# A helical minibinder against a (2Fe-2S) ferredoxin domain

Covering a protein surface means taking water away from it. Nonpolar side chains welcome that, while charged ones pay a price unless they find a partner. The site on our target, a (2Fe-2S) ferredoxin domain-containing protein, poses both problems at once: its mostly helical surface mixes glutamate and aspartate with leucine, proline and tyrosine.

Target sequence: MKPTVNVCDGCCCGRVNKSNLAVPKDELKTLWREHDLSKHVNLRVTSCLGPCSRANVTLVSTAEGRTWLGGIASEDHYQTLVDWAQGVAEQGVDYPLPESLLALKFTPV

Starting binder, 79 residues: QLMMVRMMAQMLHTAAMRMMVRRMANQMLRGVKFRRLHRERRRRERKKGDKEAERRDEREEREDEREERALRRVLAAAA

Co-folded model of the target and the binder:
């Protein structure tokens, strides 16, 4: 199964007037394209993933399940998603999410 | 950042170390590209005359250029 990174850029996500970090979707799309990551990891930018109270939200789907990441408040976290996708491309679908992202894991209600 | 790159240049004795250094250098270069893209977007959206923001962007670009040059030298050495 091909992993997918679902980046929320809607509802409350990316809304600077609500003190949420602007979502760097163009940067993500550019780096995905430049490093040919789409062959190994899907990038989807969506308007709402549901758990808006945890903005900014990203959902990582793999064969092992879904990992919800919330409270994304630093561009470094989005940069780390690119690095994770590169690790999947180089080493395979079992390449783990790093601890810096797992610290943002939550269980939606 | 430049201290980390200098340390990487000293860790090229084995094939495993060279592979690790290449992966780290490429990760850091992706970070440089990410920051550059973000800075370009900020410039397009900026109001004219915000000299403090422009000075900050120029400083960041100089820092990134130095880091990029050092990383490319490390990659060449680790090849």
């Amino acid at each position: 199964m091909k992993p997918t990174v679902n980046v929320c850029d809607g509802c409350c996500c990316g809304r600077v007037n609500k003190s949420n970090l602007a979502v760097p979707k163009d940067e993500l799309k550019t780096l995905w394209r430049e490093h040919d990551l789409s062959k190994h990891v899907n990038l989807r930018v969506t308007s709402c993933l549901g758990p808006c109270s945890r903005a900014n939200v990203t959902l990582v789907s793999t064969a092992e399940g879904r990992t919800w990441l919330g409270g994304i408040a630093s561009e470094d976290h989005y940069q780390t998603l690119v690095d994770w996708a590169q690790g999947v491309a180089e080493q395979g679908v079992d390449y783990p999410l790093p601890e810096s992202l797992l610290a943002l894991k939550f269980t939606p209600v | 950042q430049l201290m980390m790159v200098r340390m990487m240049a000293q860790m090229l004795h084995t094939a495993a170390m060279r592979m690790m250094v290449r992966r780290m250098a490429n990760q850091m270069l992706r970070g440089v590209k990410f920051r550059r893209l973000h800075r370009e977007r900020r410039r397009r959206e900026r109001k004219k005359g915000d000299k403090e923001a422009e000075r900050r962007d120029e400083r960041e670009e100089r820092e990134d250029e130095r880091e990029e040059r050092a990383l490319r030298r490390v990659l060449a050495a680790a090849a």

All the structures and binding outcomes here come from computation, and none from experiment. Each design changes the running best, initially the starting binder, and is compared with it. Changes always refer to binder residues.

## The contact helix and the scaffold behind it

Q: Binder R41, on the first helix, forms a salt bridge with target E27. What does R41H do?

A: It is predicted to weaken binding greatly, and the model cannot place the binder with confidence. Histidine is shorter than arginine and mostly uncharged at neutral pH, so it is probably a poor partner for the glutamate. The starting binder stays.

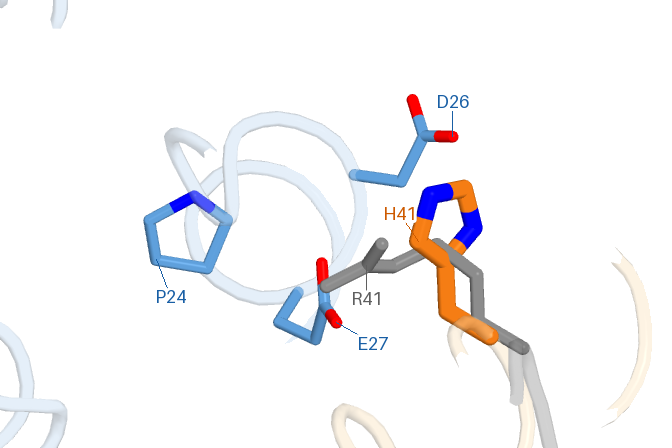
R41H near target P24, D26 and E27, with the old side chain in gray, the new one in orange and target residues in blue. Each close-up shows one of several predicted models, with close polar atoms joined by dashes; the discussion ignores those that don't recur across predictions.

Q: Binder Q27 rests against target D83, while E65, on the second helix, has no lasting target contact. How does Q27K+E65R fare?

A: This design is predicted to bind more tightly and becomes the running best. K27 still lies against target D83, and R65 stays clear of the target. Extra positive charge may suit this acidic site, though neither change is tested alone.

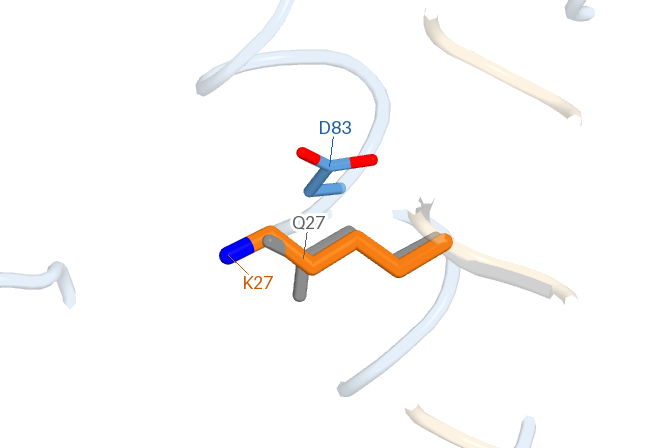
Q27K beside target D83.

Q: Binder R30 pairs with target D83 and leans on H35 and Q86. Binder F34 nestles among target P24, E27, L31, E75, Y78 and Q79. What about R30Q+F34N?

A: By the model, it is far less likely to bind, and it is dropped. No reliable bound arrangement emerges. A positive charge and a large nonpolar ring disappear together, and either loss could be responsible.

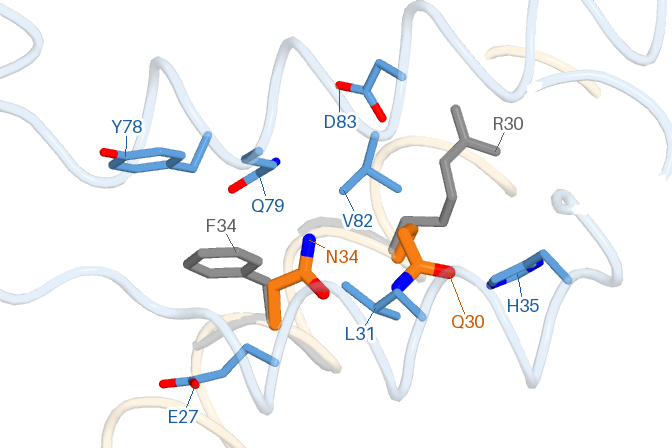
R30Q+F34N overlaid on the earlier design's pose, near target L31, H35, Y78 and D83.

Q: Binder R65, E67 and L71 sit on the second helix, none in steady contact with the target. What follows from R65E+E67M+L71A?

A: The combination is predicted to be beneficial and is the new running best, with position 65 back to its original glutamate. The new residues also stay off the target, so contacts do not explain the gain.

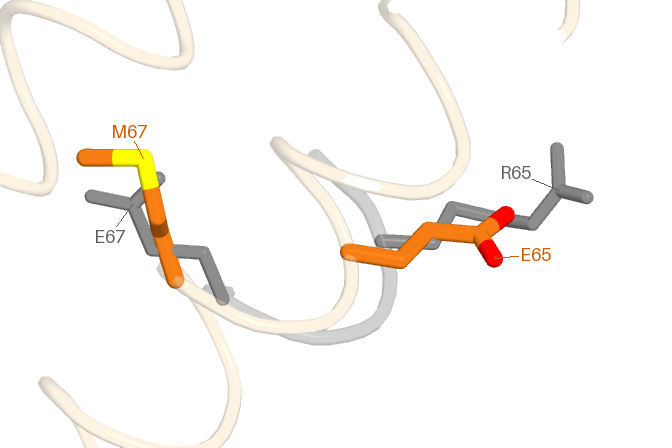
R65E and E67M, with no target residue close enough to draw.

Q: Binder R6, early in the first helix, makes no persistent target contact. Does R6M matter?

A: It is predicted to be neutral and is not kept. M6 does not engage the target either, which may be why losing this charge makes so little difference.

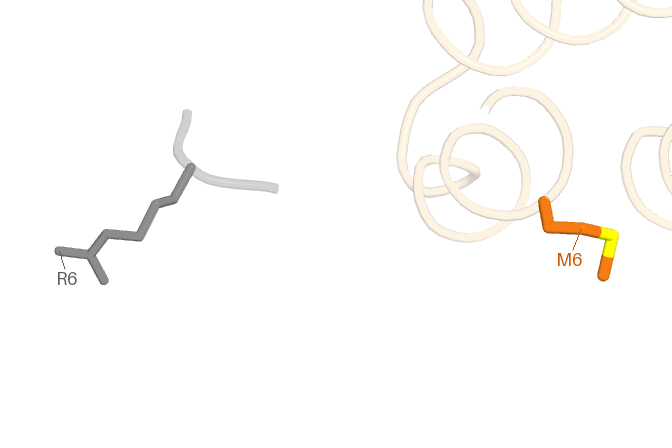
R6M, with the old binder overlaid on the new pose and no target residue within drawing range.

## The middle of the site and the E27 and E75 edge

Q: Binder R30 bridges to target D83, F34 sits by target L31 and Y78, and L37 lies against target E27 and T30. What does R30A+F34Y+L37Q bring?

A: Predicted binding is much weaker, so the running best stands. The model finds no dependable placement. The design removes a charge and makes two nonpolar side chains more polar, but these effects cannot be separated.

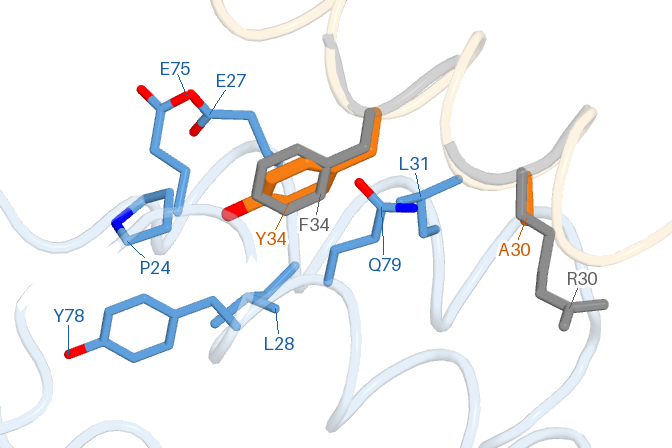
R30A and F34Y overlaid on the earlier design's pose, near target P24, L31, E75 and Y78.

Q: In the running best, binder H38 touches and hydrogen-bonds to target E27 and E75. What happens with H38S?

A: It is predicted to strengthen binding and is carried forward. S38 keeps a hydrogen bond to target E75, and binder R41 and R42 both gain salt bridges to that glutamate. The small serine plausibly makes room for the arginines to reach it, so a change can help through its neighbours.

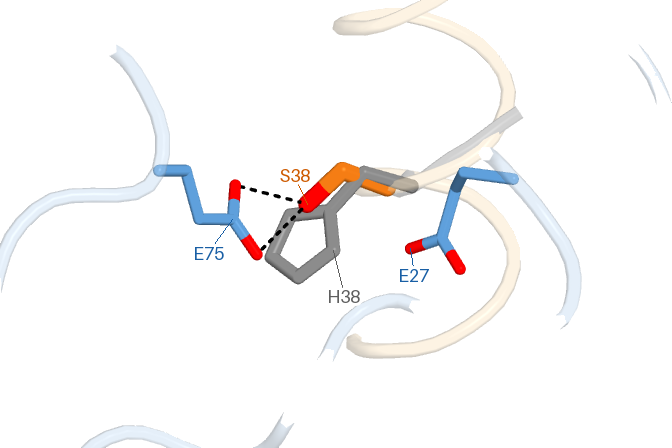
H38S beside target E27 and E75.

Q: Binder L37 rests on target E27 and T30. How does its isomer do in L37I?

A: The model expects about the same binding, and leucine stays. I37 keeps those contacts and adds target D26, while binder R42 loses its bridge to target E75. A similarly sized aliphatic side chain seems able to do the same job.

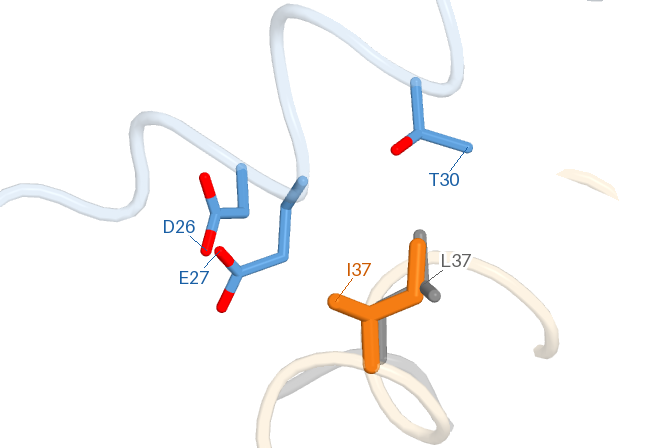
L37I near target D26, E27 and T30.

## Along the helix, between D83 and E27

Q: Binder R30 lies along target H35 and Q86 and forms a salt bridge with D83. What is the effect of R30M?

A: It is predicted to bind more weakly and is set aside. M30 still touches target H35 and Q86 and adds V82, but the salt bridge is gone. Methionine mimics arginine's long stem without its charged tip, suggesting that packing alone falls short here.

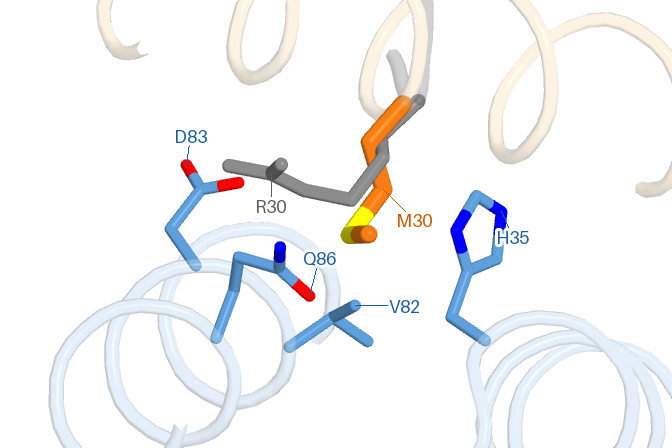
R30M among target H35, V82, D83 and Q86.

Q: Binder R23 now pairs with target E90 and touches Q91, while K27 rests on target D83. Where does R23N+K27N lead?

A: The pair is predicted to be deleterious and is not adopted. Both asparagines only graze their former partners. They probably lack the reach and charge for these acidic residues, though each one's share is unknown.

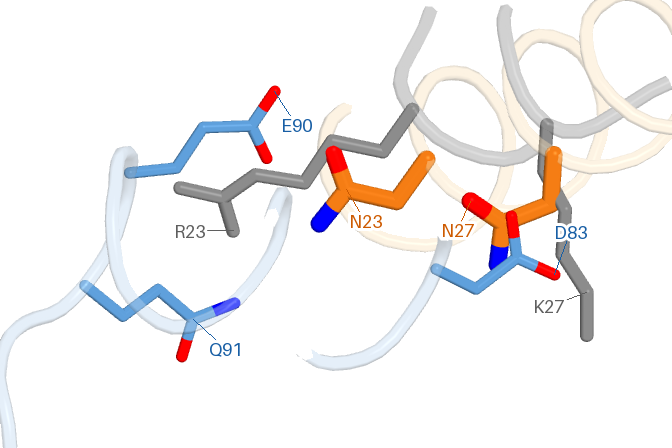
R23N+K27N near target D83, E90 and Q91.

Q: Binder F34 sits by target L31 and Y78, S38 hydrogen-bonds to target E75, and R41 bridges target E27 and E75. How about F34K+S38D+R41H?

A: This design is much less likely to bind, by the model, and is discarded. Its position on the target is uncertain. Plausible costs include a charge in place of the ring, an acid beside target E75, and R41H, which was already damaging alone.

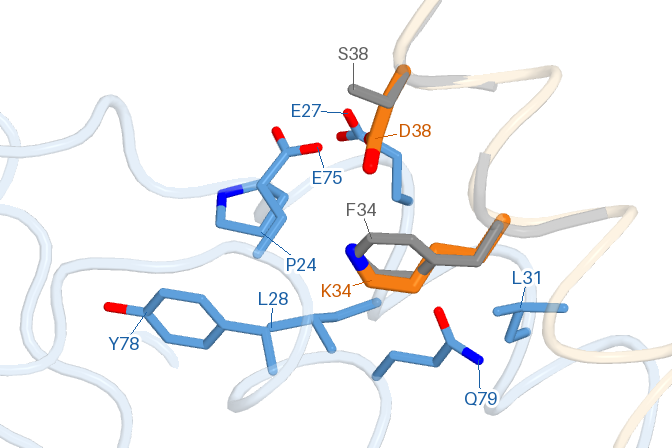
F34K and S38D overlaid on the earlier design's pose, near target E27, L31, E75 and Y78.

Q: Binder G31 just brushes target Q79, and L37 lies on target E27 and T30. What comes of G31A+L37F?

A: A large loss of binding is predicted, leaving the running best unchanged. A31 and F37 touch the same partners as before, but binder R35 loses a hydrogen bond to target Q79. Added bulk may shift the helix, although the contacts hardly explain so large a drop.

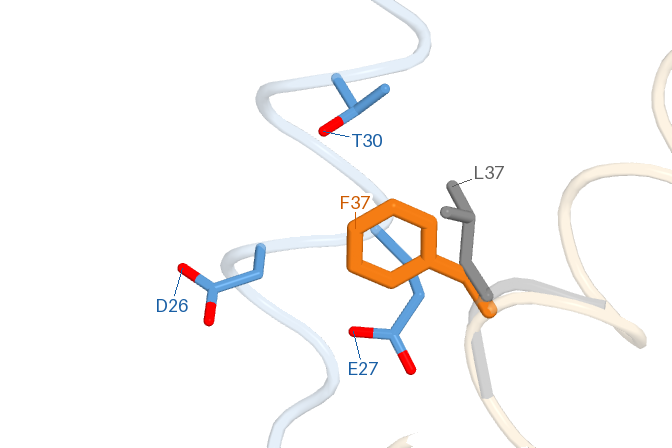
L37F beside target D26, E27 and T30.

Q: Binder R30 pairs with target D83, while K33 pairs with target E34 and touches L31. What does R30Y+K33E do?

A: It is predicted to bind far more weakly and is not kept. Y30 hydrogen-bonds to target Q86, E33 does so to target H35, and binder L37 gains contact with target L31. However, both salt bridges vanish and E33 sits near the like charge of target E34, which probably outweighs those additions.

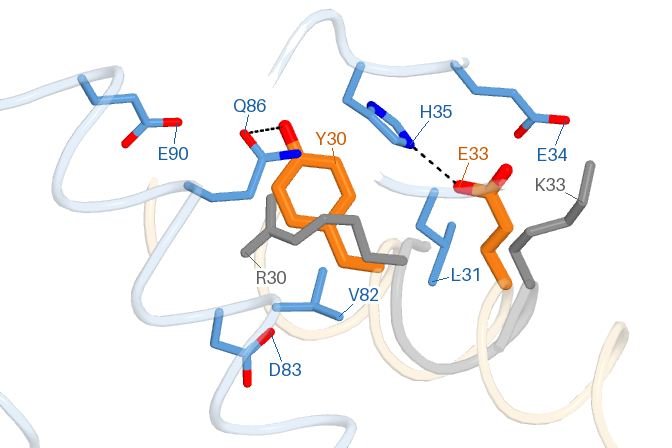
R30Y+K33E near target E34, H35, D83 and Q86.

Q: Binder K27 lies against target D83. Does K27R make a difference?

A: The change is predicted to be neutral, so lysine remains. R27 keeps the contact and adds a salt bridge to target D83. Both side chains are long and positive, and perhaps that matters more than the exact pairing.

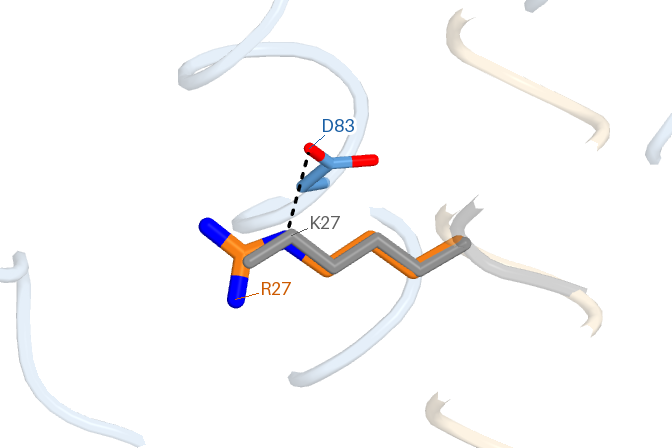
K27R beside target D83.

Q: Binder R23 pairs with target E90, G31 grazes target Q79, and R41 bridges target E27 and E75. What is the verdict on R23K+G31E+R41L?

A: It is predicted to be strongly deleterious, and the running best holds. The model settles on no trustworthy complex. Losing the charge at 41 would fit the R41H result, but adding an acid near an acidic surface could also contribute.

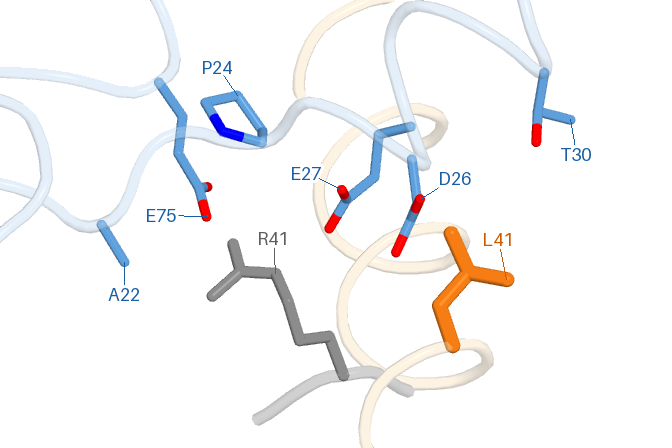
R41L near target P24, D26, E27 and E75.

## Around target L31, Q79 and D83

Q: Binder F34 contacts target P24, E27, L31, E75, Y78 and Q79. How does F34L compare?

A: Much weaker binding is predicted, and phenylalanine stays. L34 keeps target E27, L31 and Q79 but no longer reaches P24, E75 or Y78. Binder R41 also loses target E75, and binder R23 loses target Q91. Being nonpolar is apparently not enough: the ring's size and flat shape probably seat the helix.

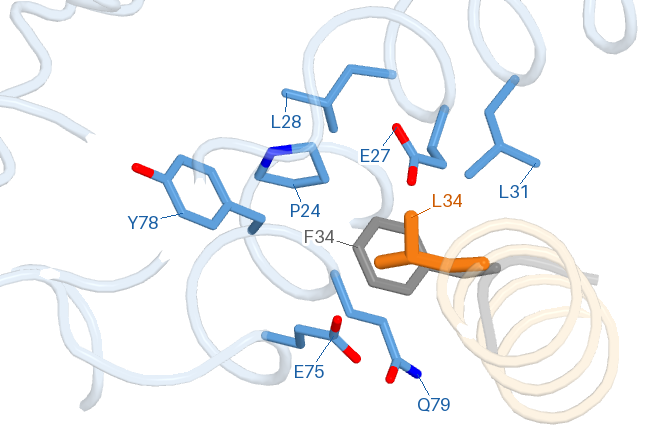
F34L among target P24, E27, L31, E75, Y78 and Q79.

Q: Binder R30 touches target H35 and Q86 and pairs with D83. What about R30S?

A: Serine is predicted to weaken binding and is passed over. It hydrogen-bonds to target H35 and Q86 but offers D83 no charge. Nonpolar methionine and polar serine both fall short, which points to the salt bridge they both lack.

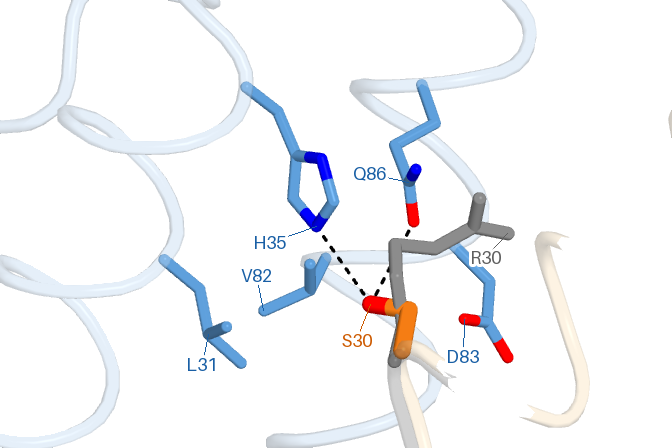
R30S near target H35, D83 and Q86.

Q: Binder F34 fills the space by target P24, L31 and Y78. What does F34Q do there?

A: By the model, it makes binding far less likely, and it is not taken up. No convincing bound structure appears. A flexible polar amide probably cannot cover this patch as the ring does.

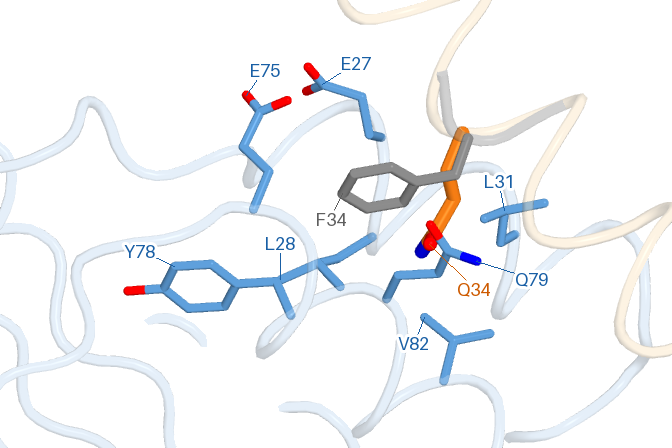
F34Q overlaid on the earlier design's pose, near target L28, L31, Y78 and Q79.

Q: Binder N26 has no steady target contact, and G31 only skims target Q79. How does N26R+G31R turn out?

A: It is predicted to bind about as well as the running best, which stays. R26 remains unengaged, but R31 forms salt bridges with target D76 and D83 and hydrogen bonds with Q79 and T80. Binder F34 also picks up target L28. The cost of desolvating and ordering a long side chain may cancel these gains.

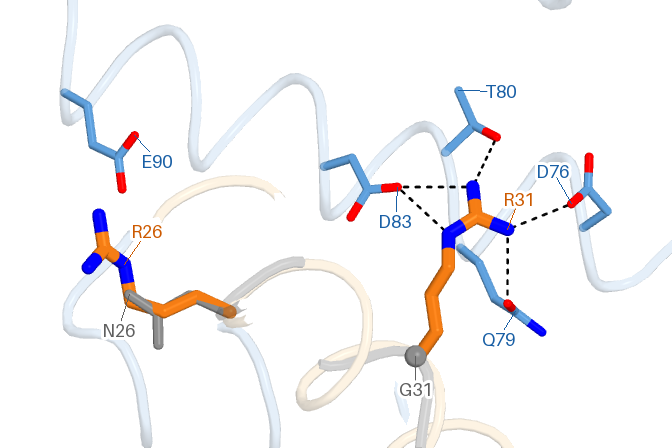
N26R+G31R near target D76, Q79, T80 and D83.

## The whole interface

The best design overall carries Q27K+H38S+E67M+L71A. It is predicted to bind much more tightly than the start, and the model is confident in its interface.

Final binder: QLMMVRMMAQMLHTAAMRMMVRRMANKMLRGVKFRRLSRERRRRERKKGDKEAERRDEREEREDERMERAARRVLAAAA

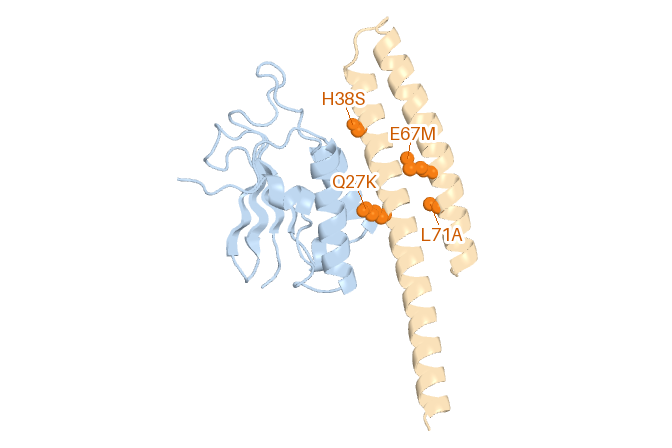
The final complex, with the target in pale blue, the binder in pale orange and side chains that differ from the start as orange spheres.

The predictions favor a helix with a central phenylalanine flanked by long, positive side chains. Binder F34 covers the patch around target P24, L31 and Y78, and neither leucine nor glutamine replaces it. Binder R41 pairs with target E27 and E75, and binder R30 with target D83, and each has support from single changes. The evidence for binder R23 facing target E90, and K33 facing target E34, comes only from combined changes.

Elsewhere on the binder, the model favors a small serine at 38 over histidine, and accepts lysine or arginine at 27 and leucine or isoleucine at 37. It argues against shrinking the ring at 34 or removing the charge at 30 or 41 and, less directly, against placing acids opposite the target's own. Additional contacts, even salt bridges, do not by themselves improve predicted binding.